Q: What is the target?

A: A RelE/ParE family toxin from a type II toxin-antitoxin system of Synechococcus lacustris. All structures and outcomes here come from computation, not measurement.

Q: The target sequence is: MIDFAFHPEAQNEFKFSIDIYEEYEKSLGHKFAVEVFRTVERILMYPDAWPFINSSIRRCLLRRFPYGIIYAYNKQKEEIIVLAVMHLHRDPKYWVYRV

The starting design, a 66-residue minibinder, is: DSSEQIDILLSELIKAAESDDPESRSDLKLLAKFYALAKRRSPDGDSPNFKRAKELLEKKGIEIPQ

The two are predicted to dock like this:
């Protein structure tokens, strides 16, 4: 697998979403986190397989949650950068400046 | 920081894998894959979550991929 990193604001967003799910139902935050990392695993195995949402940024959907992983692939560094852990009902404009 | 992000990853996967739910073995296999990634990044890495992950995988008999 190639390497990955979260943009700092994506990491904060991820941690916040875990806490929200855990408050809604015990252990749901951990299940959400696991599904995020399963989705990251799919991206790391096939970084070019997922649809572009603009000229350079791709999205891979979570299986069990209404979220998508917004990412860029840096081929020279062999690294994925996660730009957002985005709820699908949000306006995507909020992560555009992270690129 | 990438090491902090891996530490958070390991922490969350350990919590899920320690649960007594039906998916705990699938979660252990996911932990093993990300543990292997983390060790390739930092072969000398020795944080508490590295130690916890290794101990849990060994206790459960999960093979760590190369």
């Amino acid at each position: 697998m190639i390497d990955f990193a979260f943009h700092p604001e994506a990491q904060n967003e991820f941690k916040f979403s875990i806490d929200i799910y855990e408050e809604y139902e015990k252990s749901l935050g951990h299940k959400f986190a696991v599904e995020v990392f399963r989705t990251v695993e799919r991206i790391l195995m096939y970084p070019d397989a997922w649809p572009f949402i603009n000229s350079s940024i791709r999205r891979c959907l979570l299986r069990r949650f209404p979220y998508g992983i917004i990412y860029a692939y840096n081929k020279q560094k062999e690294e994925i950068i996660v730009l957002a852990v985005m709820h699908l009902h949000r306006d995507p404009k909020y992560w555009v400046y992270r690129v | 920081d990438s090491s902090e992000q891996i530490d958070i990853l390991l922490s969350e996967l350990i919590k899920a894998a320690e649960s007594d739910d039906p998916e705990s073995r699938s979660d252990l296999k996911l932990l093993a894959k990300f543990y292997a990634l983390a060790k390739r990044r930092s072969p000398d890495g020795d944080s508490p979550n590295f130690k916890r992950a290794k101990e849990l995988l060994e206790k459960k008999g999960i093979e760590i991929p190369q």

Where do they meet?

A: Two binder helices lie across the target's N-terminal strand and neighboring helices. The site includes a hydrophobic patch around Phe4, Phe6, Val34 and Phe37, bordered by charged residues such as Asp3, Lys31, Arg38 and Glu41.

Q: With the starting sequence as the working design, what comes of changing binder Leu9 to Trp and Asp21 to Gln?

A: Predicted binding stays about the same, so neither is kept. Trp9, in the first helix, adds target Phe6 to leucine's contacts with Phe4 and Phe37, but binder Leu37 loses target Phe4. Loop residue 21 hardly engages the target either way.

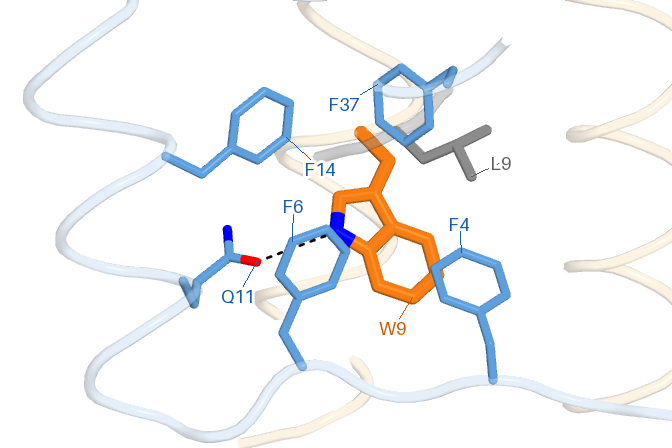
Binder Leu9 to Trp beside target Phe4, Phe6 and Phe37, with the old side chain gray, the new one orange and target residues blue. Each close-up shows one of several predicted models, with close polar atoms joined by dashes; the text counts only contacts that most of the models share.

Q: What about Gln5 to Arg with Leu9 to Met?

A: No real difference is predicted. In the first helix, Arg5 touches target Gln11 but lacks glutamine's hydrogen bonds to it and to the Phe6 backbone. Met9 keeps leucine's contacts. The working design stands.

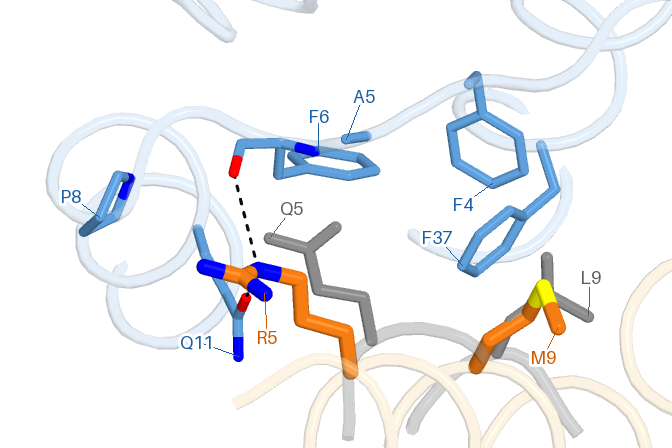
Gln5 to Arg and Leu9 to Met, near target Phe4, Phe6, Gln11 and Phe37.

Q: And Arg41 to Lys, in the second helix?

A: It is expected to bind about equally well and is not adopted. Lys41 keeps the hydrogen bond to target Phe4's backbone but loses the salt bridge with Asp3. A new bridge between binder Asp21 and target Lys31 may compensate.

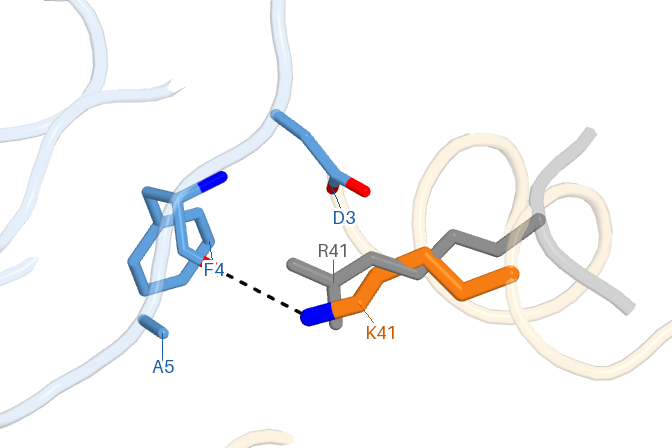
Arg41 to Lys, beside target Asp3, Phe4 and Ala5.

Q: What do Leu9 to Glu and Leu13 to Ile do?

A: They are predicted to weaken binding and are dropped. Glu9 trades target Phe4 for Phe6, while Ile13 shifts from Val34 to Phe37. Burying a carboxylate among aromatic rings is probably costly, though either change could contribute.

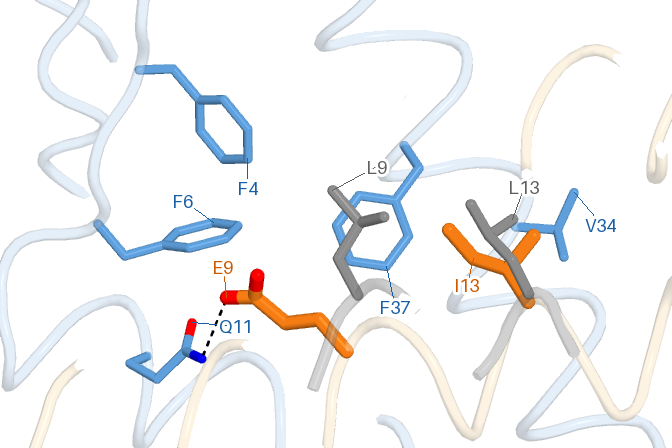
Leu9 to Glu and Leu13 to Ile, among target Phe4, Phe6, Val34 and Phe37.

Q: How about Asp27 to Lys and Arg41 to Ile?

A: This variant is expected to be a weaker binder and is set aside. Asp27, in the second helix, touches target Val34 and pairs with Arg38, whereas Lys27 has no lasting partner. The binder sits differently, with Ile41 against target Phe14 and Lys15, far from Asp3.

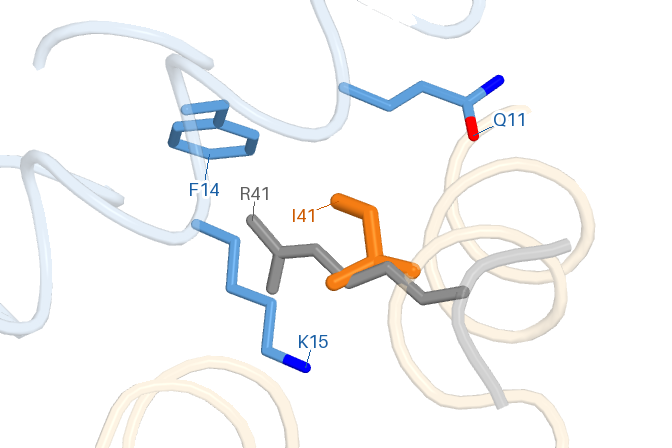
Arg41 to Ile near target Gln11, Phe14 and Lys15, with the old binder overlaid on the new pose.

Q: What follows from Leu9 to Phe with Leu37 to Arg?

A: The pair is predicted to strengthen binding and enters the working design. Phe9 retains target Phe4 and Phe37 and adds Phe6 and Phe14, plausibly fitting that aromatic cluster well. In the second helix, Arg37 exchanges packing against target Met1 and Phe4 for contact with Leu44 and a hydrogen bond to Ile2's backbone. The credit cannot be divided between them.

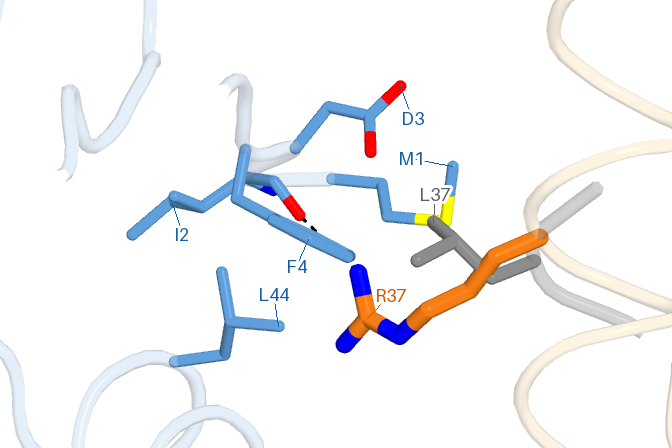
Leu37 to Arg, near target Met1, Ile2, Phe4 and Leu44.

Q: And Asp27 to Arg with Arg41 to Ile?

A: The result is predicted to bind far worse, so both are discarded. Arg27 gives up the bridge to target Arg38 and approaches Lys31, where like charges probably repel. Ile41 only grazes target Asp3, removing another salt bridge.

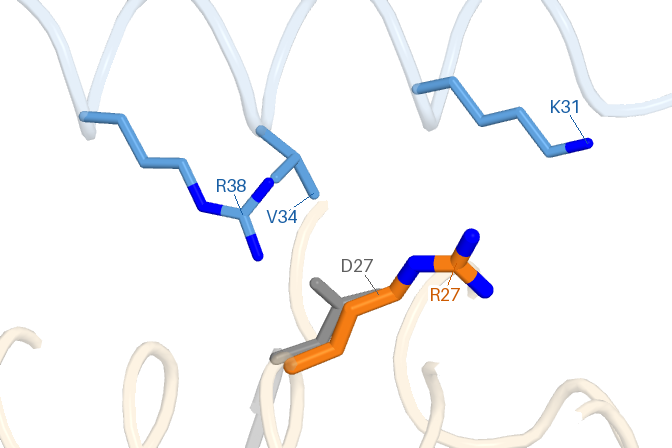
Asp27 to Arg, facing target Lys31, Val34 and Arg38.

Q: What about Gln5 to Met and Asp27 to Leu?

A: A weaker binder is expected, and the working design stays. Met5 packs against target Phe6, Gln11 and Phe14 but cannot make glutamine's hydrogen bonds. Leu27 just brushes target Val34 and Arg38. The lost polar bonds may outweigh the added packing.

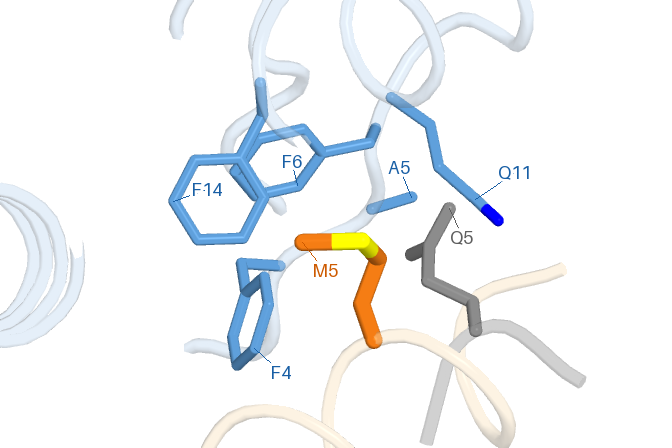
Gln5 to Met, beside target Phe6, Gln11 and Phe14.

Q: How do Ser26 to Pro and Asp27 to Trp fare?

A: They are predicted to weaken binding greatly and are rejected. No reliable placement emerges, so the new contacts are unknown. Both original residues bond to target Arg38, which their replacements cannot pair with in the same way, and proline may also disturb the second helix.

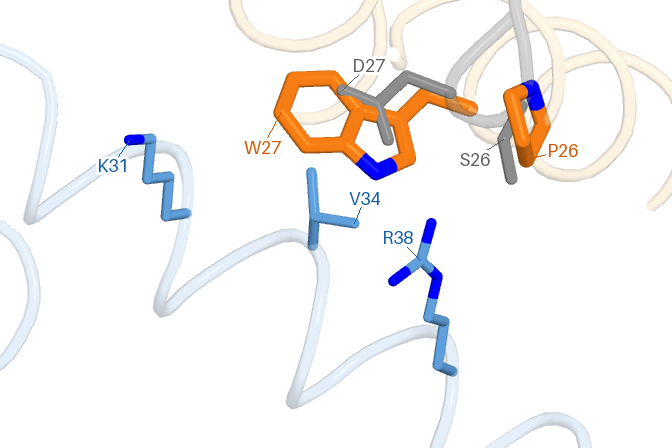
Ser26 to Pro and Asp27 to Trp, with target Lys31, Val34 and Arg38.

Q: What does Ala16 to Arg do in the first helix?

A: It is predicted to bind worse and is left out. Alanine scarcely reaches target His30 and Val34. Arginine packs against both and against Lys31, but repulsion from that lysine probably outweighs the extra contact.

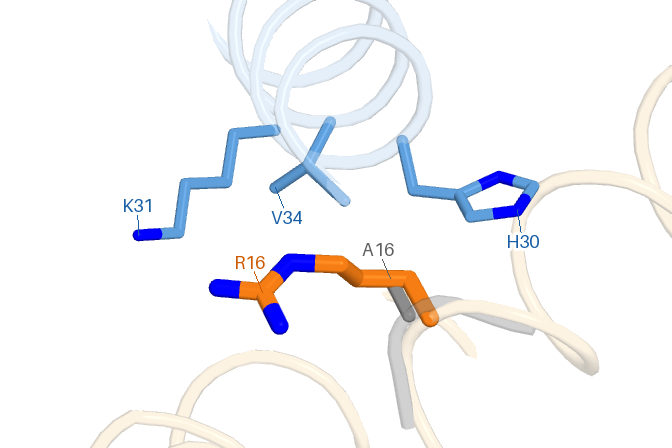
Ala16 to Arg, near target His30, Lys31 and Val34.

Q: And Asp21 to Asn with Arg41 to Glu?

A: Predicted binding is essentially unchanged, and neither is retained. Asn21 has no consistent partner, while Glu41 replaces the salt bridge to target Asp3 with a like charge. The contacts don't explain this tolerance, but it suggests the bridge is dispensable.

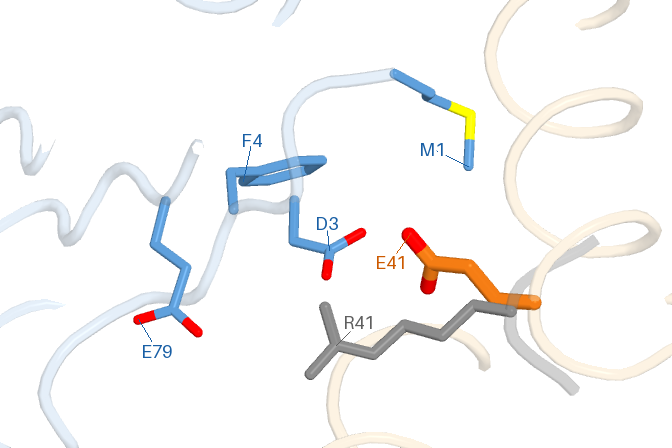
Arg41 to Glu, near target Met1, Asp3, Phe4 and Glu79.

Q: What about Ile8 to Gln and Lys33 to Asn?

A: The prediction is about level, so the working design stands. Gln8, in the first helix, keeps contact with target Lys15 and adds a hydrogen bond to Gln11. Asn33, in the second, replaces a salt bridge to target Glu41 with a hydrogen bond.

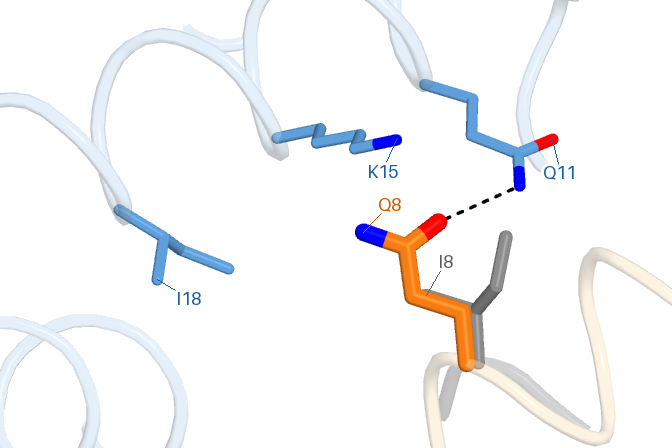
Ile8 to Gln, beside target Gln11, Lys15 and Ile18.

Q: What comes of Phe9 to Tyr and Leu13 to Asp?

A: This round is expected to give a much weaker binder and is abandoned. The complex cannot be placed with confidence. Both original residues pack against target Phe37, so a hydroxyl and a charge may be poorly accommodated there, though their effects aren't separated.

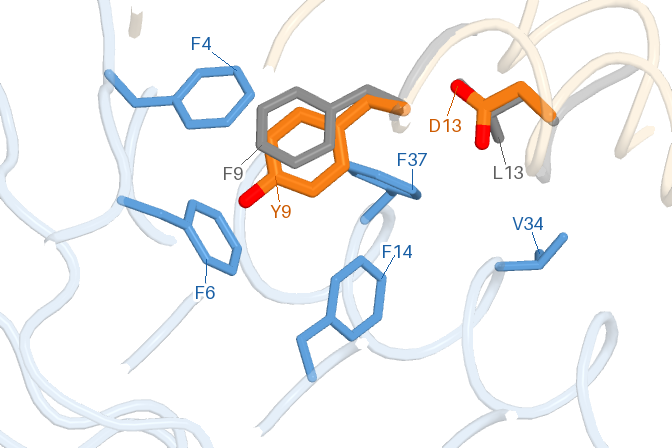
Phe9 to Tyr and Leu13 to Asp near target Phe4, Phe14 and Phe37, with the variant overlaid on the earlier design's pose.

Q: And Ser2 to Lys with Glu12 to Tyr, both in the first helix?

A: The variant is predicted to bind better and becomes the working design. Where serine has no regular contact, Lys2 forms a salt bridge with target Glu79. Tyr12 keeps target Ile18 and trades Ala33 for Phe14 and Phe37, a surface that likely suits a ring better than a carboxylate. Either or both may be responsible.

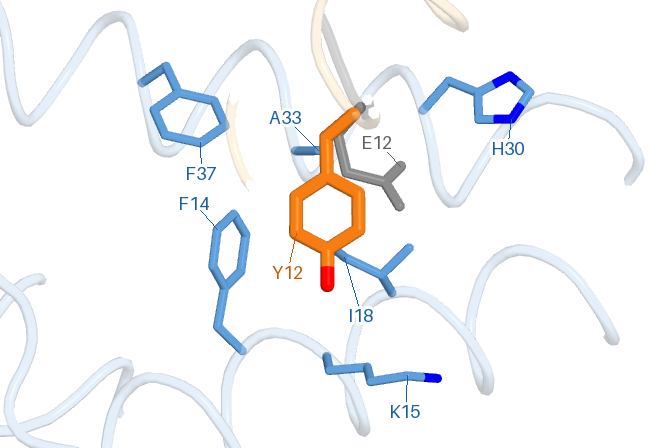
Glu12 to Tyr, among target Phe14, Ile18, Ala33 and Phe37.

Q: What about Leu30 to Phe, in the second helix?

A: A stronger binder is expected, and the change is carried forward. Phe30 keeps target Arg38 and exchanges Val34 for Phe37, perhaps gaining favorable ring-to-ring packing. Neighbors adjust: binder Leu13 picks up target Val34, and Tyr12 moves from target Phe37 to Ala33.

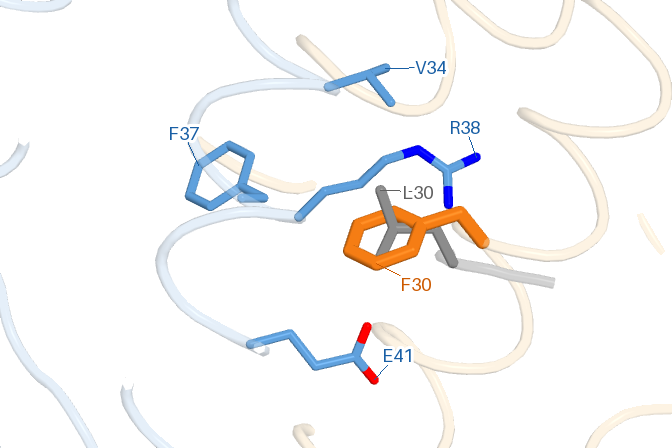
Leu30 to Phe, beside target Val34, Phe37 and Arg38.

Q: How do Ile14 to Val and Asp27 to Tyr fare?

A: They are predicted to weaken binding and are not kept. Binder position 14 has no stable target contact either way, and Tyr27 touches target Val34 just as aspartate does. These contacts leave the decline unexplained, although losing negative charge near target Lys31 and Arg38 could matter.

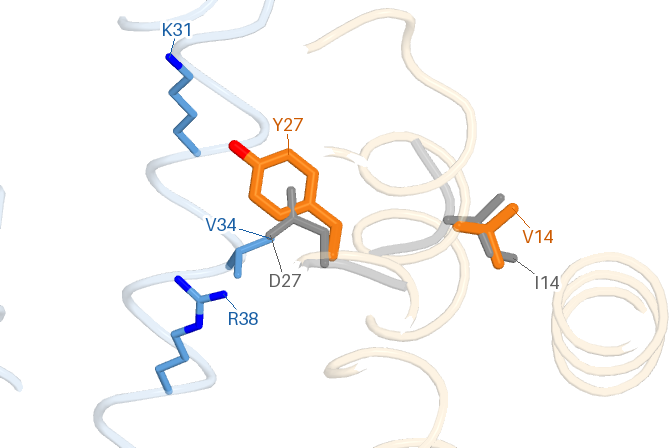
Ile14 to Val and Asp27 to Tyr, with target Lys31, Val34 and Arg38.

Q: Which design is best overall?

A: The one carrying Ser2 to Lys, Leu9 to Phe, Glu12 to Tyr, Leu30 to Phe and Leu37 to Arg. It is predicted to bind far better than the start, with a confidently modelled interface. Its sequence is: DKSEQIDIFLSYLIKAAESDDPESRSDLKFLAKFYARAKRRSPDGDSPNFKRAKELLEKKGIEIPQ

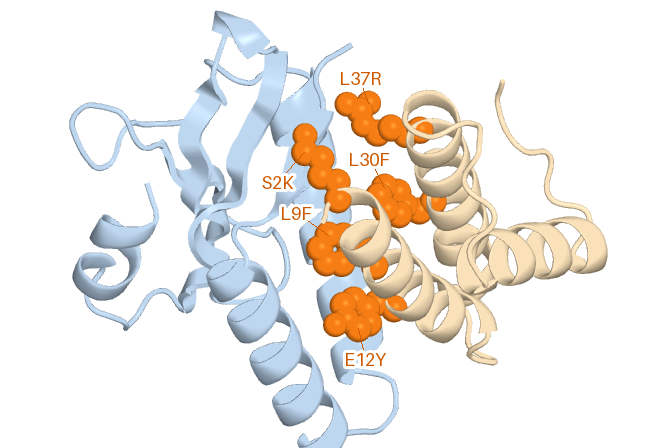
The final complex, with the target pale blue, the binder pale orange and side chains that differ from the start as orange spheres.

Q: So what does this target want from a binder?

A: The predictions favor a hydrophobic core of binder Phe9, Tyr12, Leu13, Phe30 and Phe34 over target Phe4, Phe6, Phe14, Ile18 and Phe37. Only Phe30's benefit is isolated, and size alone seems insufficient, since the Trp9 variant gains nothing.

Around that core, they favor binder Lys2 facing target Glu79, Arg37 reaching the Ile2 backbone, and hydrogen-bonding Gln5 and Ser26. Binder Asp27 is worth keeping: every variant replacing it is predicted to bind worse, though each carries a second change. Binder positions 8, 21, 33 and 41 appear more tolerant.

The predictions disfavor acidic residues at binder positions 9 and 13, proline at 26, and positive charge at 16 or 27, next to target Lys31.